User: The target is a bacterial nuclear transport factor 2 family protein.

Target sequence: MQADEAAIVATLDTKYQAAVKANDAAGMAAILADDFILVTGRGKAFTKQDLLEQARTKATIYEKQDELEQKVRLYGNTAVVTALLWEKGVADGKPFDKKLWFSDTYVKTPAGWKYVFGQASLALPE

Starting nanobody, numbered sequentially along the chain: QVQLQESGGGLVQPGGSLRLSCAASGTTLGNYTNGWYRQAPGKERELVASILVGGGAIYAESVEGRFTISRDNVKNTLYLQMNSLKPEDTAMYYCRDFIHDSWGQGTQVTVSS

Expert: Every structure and effect described here comes from comparing computed predictions, and none is measured.

User: What happens on changing the binder's threonine 33 to valine, in CDR1?

Expert: The modelled interaction gets weaker, so the starting sequence remains the working design. Thr33 rests against the target's Ala7, and valine reaches Ala10 as well. The two side chains are similar in size, so the lost hydroxyl may matter, though the contacts do not show how.

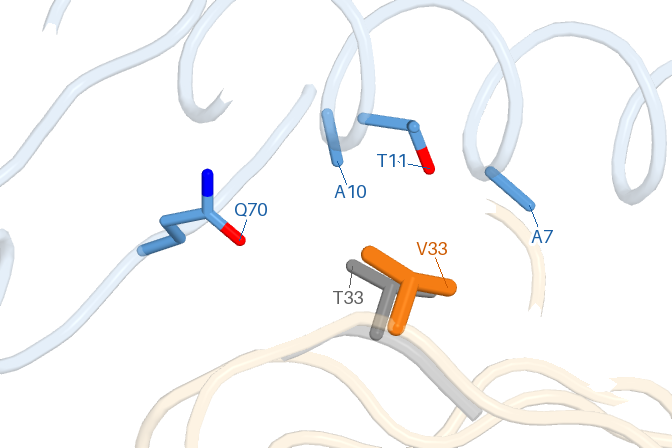
Threonine 33 to valine, with the old side chain gray, the new one orange, and target Ala7, Ala10, Thr11 and Gln70 blue. Here and below, any dashes link polar atoms that lie close in one sampled model; the text counts only contacts that most of the models share.

User: And glycine 56 to serine, in CDR2?

Expert: This is predicted to boost binding, and Ser56 joins the working design. Glycine has no consistent contact, whereas serine brushes Gln70 and Lys71 on a target strand. A small polar group plausibly suits these polar neighbours, and it may also steady the loop.

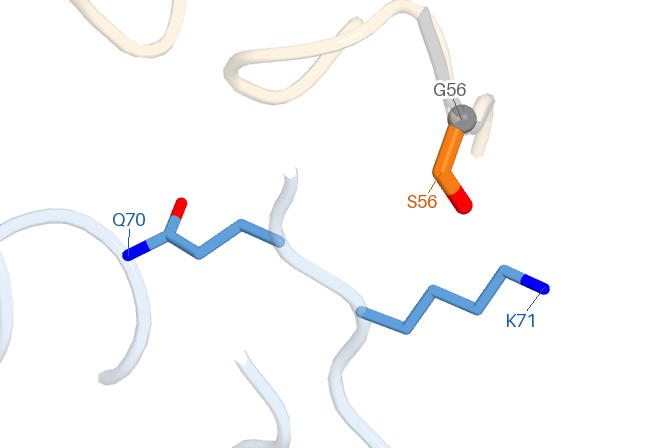
Glycine 56 to serine, beside target Gln70 and Lys71.

User: What about leucine 52 to glutamate, in the same loop?

Expert: It comes out far behind in the prediction, so Leu52 stays. Leucine nestles among the target's Ala10, Gln70, Lys71 and Val72, bridging helix and strand. With glutamate, the binder can no longer be placed reliably. Burying a charge in place of a hydrophobic side chain is probably costly, even with a lysine nearby.

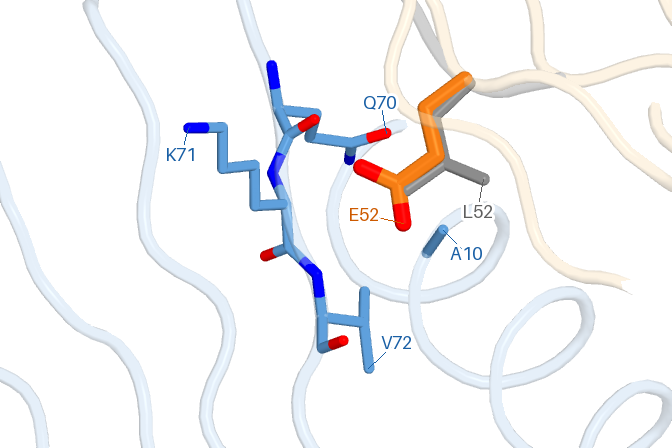
Leucine 52 to glutamate, laid onto the earlier pose, with target Ala10, Gln70, Lys71 and Val72.

User: How does serine 56 to glutamate fare?

Expert: Predicted binding is about the same, and the working design keeps serine. Glutamate lies against the target's Lys71, where serine only grazes Gln70 and Lys71, and the binder's Ile99 gains contact with target Thr14. No salt bridge appears despite the opposite charges, which may be why the closer contact adds nothing.

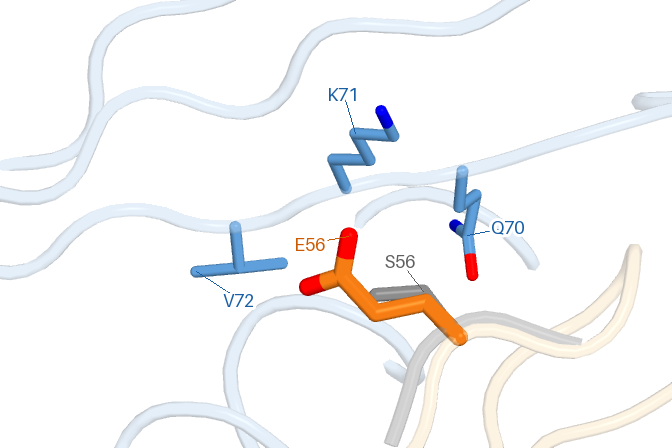
Serine 56 to glutamate, near target Gln70, Lys71 and Val72.

User: What does valine 53 to arginine do in CDR2?

Expert: The modelled interaction gets much weaker, and the change is dropped. Val53 sits against the target's Leu68 and forms a backbone-to-backbone hydrogen bond with Gln70. Arginine trades these for a salt bridge to Asp66 and a hydrogen bond to the backbone of Glu67. The new polar links apparently cannot replace the close fit along the strand.

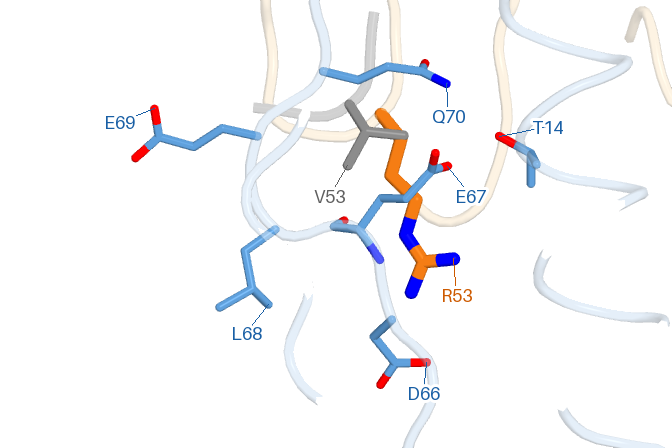
Valine 53 to arginine, with target Thr14 and Asp66 through Gln70.

User: And threonine 33 to valine again, now with Ser56 present?

Expert: It is again predicted to diminish binding, so Thr33 stays. Valine adds target Ala10 to the Ala7 contact as before, and the binder's Val53 gains a backbone hydrogen bond to target Gln70. Extra contacts alone evidently do not make a better design.

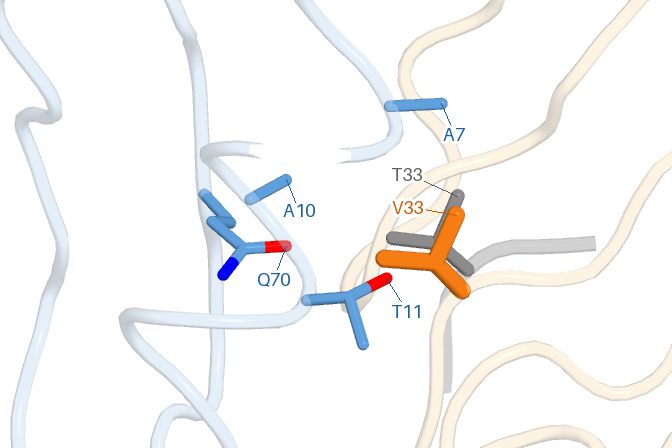
Threonine 33 to valine, among target Ala7, Ala10, Thr11 and Gln70.

User: What about isoleucine 99 to phenylalanine, in CDR3?

Expert: This variant comes out ahead in the prediction, and the working design now carries Phe99 with Ser56. Isoleucine contacts the target's Lys15, while the ring spreads over Thr14, Lys15 and Ala18. Broader nonpolar coverage of the helix is the likely gain, and it comes despite the loss of a hydrogen bond from the binder's framework Tyr37 to target Asp4.

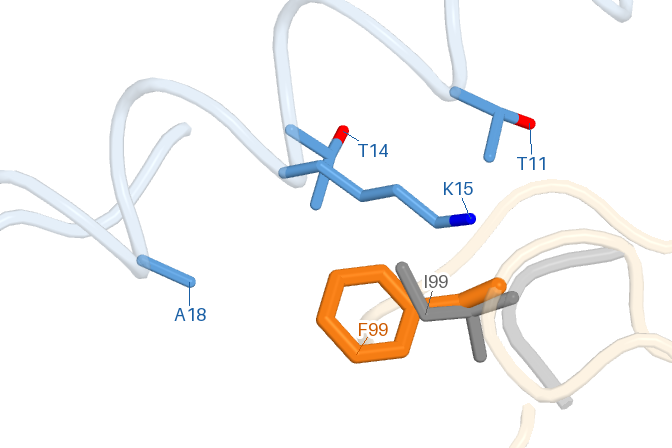
Isoleucine 99 to phenylalanine, with target Thr11, Thr14, Lys15 and Ala18.

User: And phenylalanine 99 to valine?

Expert: That is predicted to diminish binding sharply, so Phe99 is kept. Valine only skims the target's Thr11 and Lys15, giving up the ring's hold on Thr14, Lys15 and Ala18. The binder's Tyr37 regains its bond to Asp4 without rescuing the variant. The order of phenylalanine, isoleucine and valine suggests that this patch rewards a large hydrophobic surface.

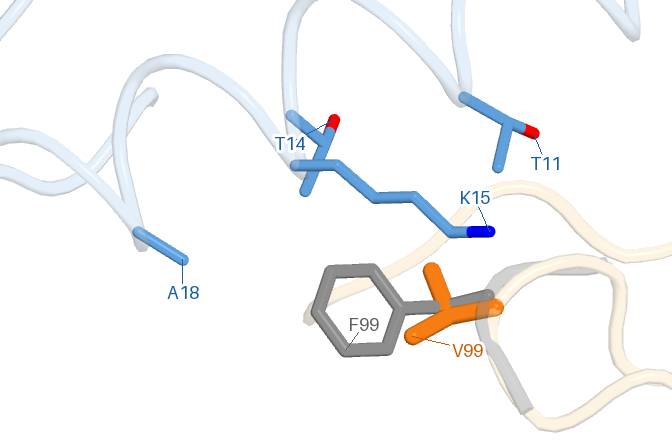
Phenylalanine 99 to valine, with target Thr11, Thr14, Lys15 and Ala18.

User: What follows from serine 50 to asparagine, in CDR2?

Expert: The modelled interaction gets far weaker, and serine stays. Ser50 lightly touches the target's Ala3 and Ala7. With asparagine, the binder adopts a different pose, in which this residue grazes target Gln49. There may be too little room against the helix for a larger polar group.

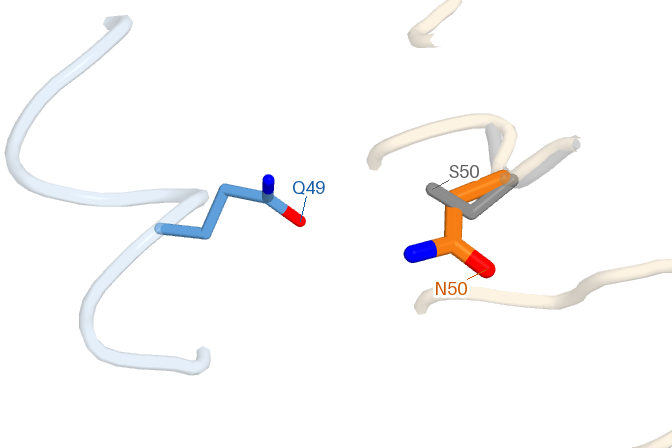
Serine 50 to asparagine, with the old binder laid onto the new pose near target Gln49.

User: How about tyrosine 32 to proline, in CDR1?

Expert: It comes out behind in the prediction and is not kept. Tyrosine leans on the target's Thr14, whereas proline makes no lasting contact. Elsewhere, the binder's Tyr37 bonds to target Asp4 and its Val53 meets target Glu67. The cost could come from losing the Thr14 contact or from proline constraining the loop's backbone.

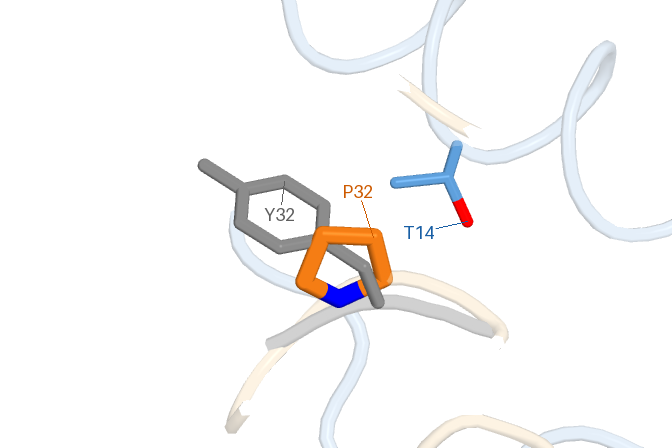
Tyrosine 32 to proline, beside target Thr14.

User: And threonine 33 to asparagine?

Expert: The prediction puts it far behind, so Thr33 remains. Asparagine exchanges the contact with target Ala7 for hydrogen bonds to Thr11 and Gln70. The binder's Tyr37 bonds to Asp4, but its Val53 loses contact with target Leu68. The longer side chain may be making its bonds at the expense of the surrounding fit.

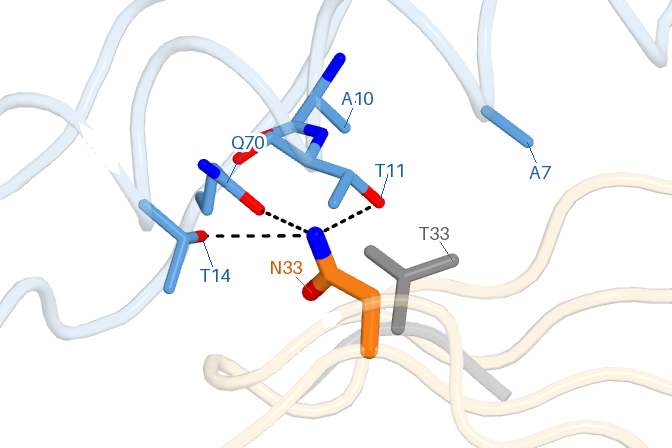
Threonine 33 to asparagine, with target Ala7, Ala10, Thr11, Thr14 and Gln70.

User: What does leucine 52 to serine do?

Expert: It is predicted to diminish binding greatly, and the working design is unchanged. Leucine's contacts with target Ala10, Gln70, Lys71 and Val72 give way to a complex with no dependable arrangement. Since both serine and glutamate fare badly, hydrophobic bulk seems to be what this spot needs.

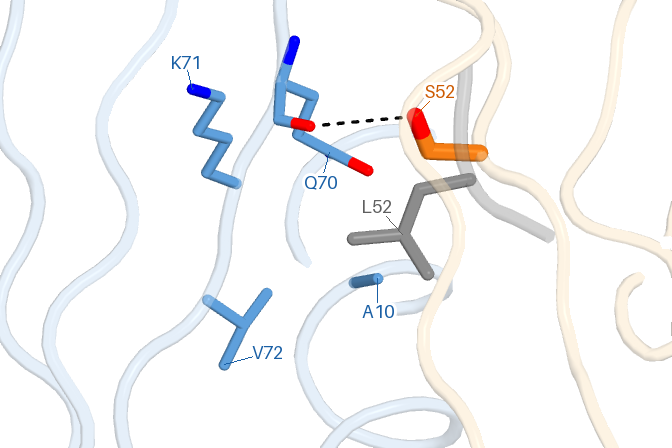
Leucine 52 to serine, among target Ala10, Gln70, Lys71 and Val72.

User: And threonine 33 to serine?

Expert: The modelled interaction gets much weaker, so threonine is retained. Thr33 contacts target Ala7, but the serine variant's placement is too uncertain to assign contacts. Serine keeps the hydroxyl and lacks the methyl, while valine keeps the branched shape and lacks the hydroxyl. Both features appear useful, with shape perhaps mattering more.

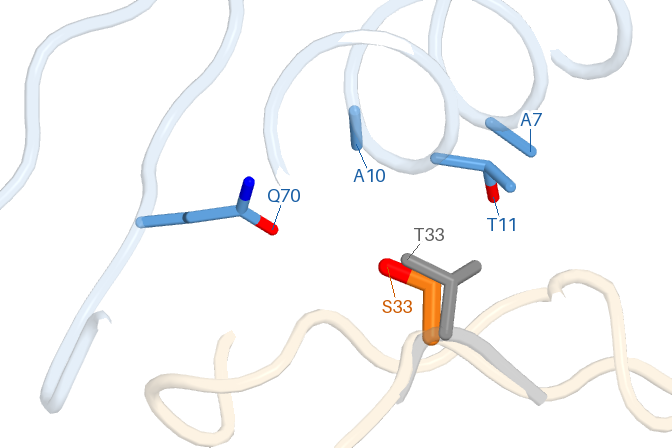
Threonine 33 to serine, laid onto the earlier pose, with target Ala7, Ala10, Thr11 and Gln70.

User: What about tyrosine 32 to leucine?

Expert: The two come out roughly level in the prediction, and Tyr32 stays. Leucine touches target Thr14 more lightly than tyrosine does, and the binder's Tyr37 regains its bond to Asp4. An aromatic ring therefore seems dispensable here, even though proline is unfavorable.

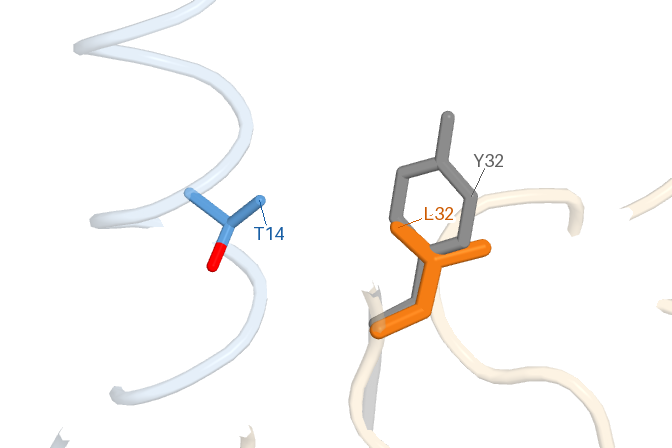
Tyrosine 32 to leucine, beside target Thr14.

User: How does serine 50 to alanine fare?

Expert: The modelled interaction gets stronger, and Ala50 enters the working design. Serine brushes target Ala3 and Ala7, and alanine brushes only Ala7, but the binder's Ile58 gains contact with target Ala6. A small nonpolar side chain may let this alanine-rich helix settle more snugly, which would also fit the result with asparagine.

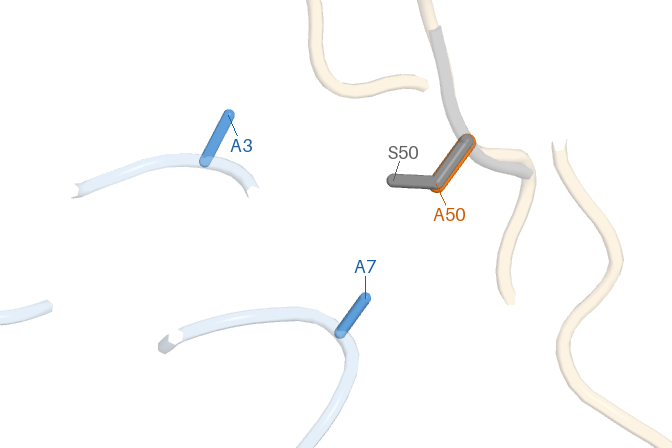
Serine 50 to alanine, near target Ala3 and Ala7.

User: And valine 53 to glutamine?

Expert: This change is predicted to diminish binding, so Val53 stays. Glutamine preserves the backbone bond to target Gln70 and adds hydrogen bonds to Thr14 and the backbone of Glu67, but loses the contact with Leu68. Arginine loses both the Leu68 contact and the Gln70 bond, which may explain its larger penalty.

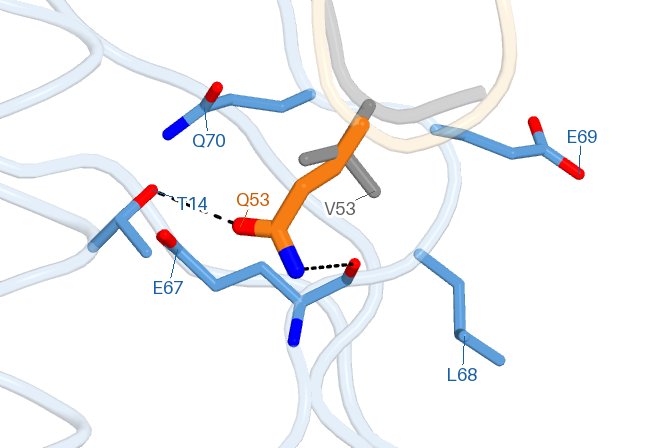
Valine 53 to glutamine, with target Thr14 and Glu67 through Gln70.

User: Which design is best overall?

Expert: It combines glycine 56 to serine, isoleucine 99 to phenylalanine and serine 50 to alanine. It comes out far ahead of the start in the prediction, with a confidently modelled interface.

Its sequence is: QVQLQESGGGLVQPGGSLRLSCAASGTTLGNYTNGWYRQAPGKERELVAAILVGGSAIYAESVEGRFTISRDNVKNTLYLQMNSLKPEDTAMYYCRDFFHDSWGQGTQVTVSS

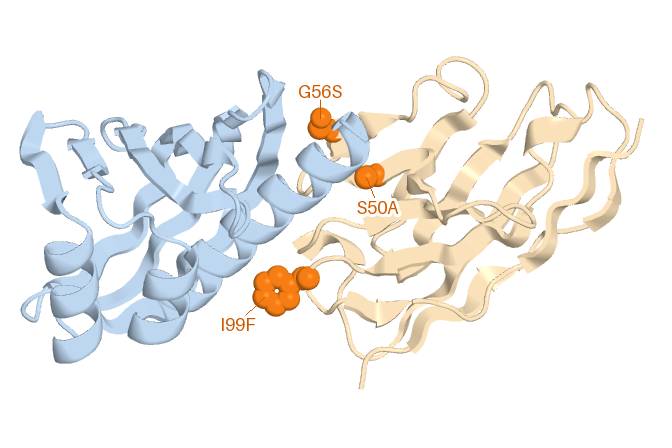
The whole final complex, with the target pale blue, the binder pale orange and the changed side chains as orange spheres.

User: What does this target want from a binder?

Expert: The predictions favor close, mostly nonpolar contact along the target's helix from Ala3 to Ala18 and the neighbouring strand. On the helix, the binder's Leu47 covers Ala3 and Asp4, Ile58 covers Ala3 and Ala6, and Phe98 covers Ala7 and Thr11, although no variant tests these positions. The binder's Tyr37 bonds to Asp4 in the final design, but that bond comes and goes without tracking the outcome.

Among the binder positions tested, the predictions favor a large aromatic side chain at 99, hydrophobic leucine at 52 between helix and strand, and valine at 53, lying against target Leu68 with its backbone bonded to Gln70. They prefer threonine at 33, tiny alanine at 50, and serine or glutamate at 56, while 32 accepts tyrosine or leucine.

They argue against polar or charged replacements at 52 and 53, a smaller side chain at 99, asparagine at 50, proline at 32, and even close relatives of threonine at 33. On this surface, new hydrogen bonds and salt bridges are not predicted to pay when they displace a snug nonpolar contact.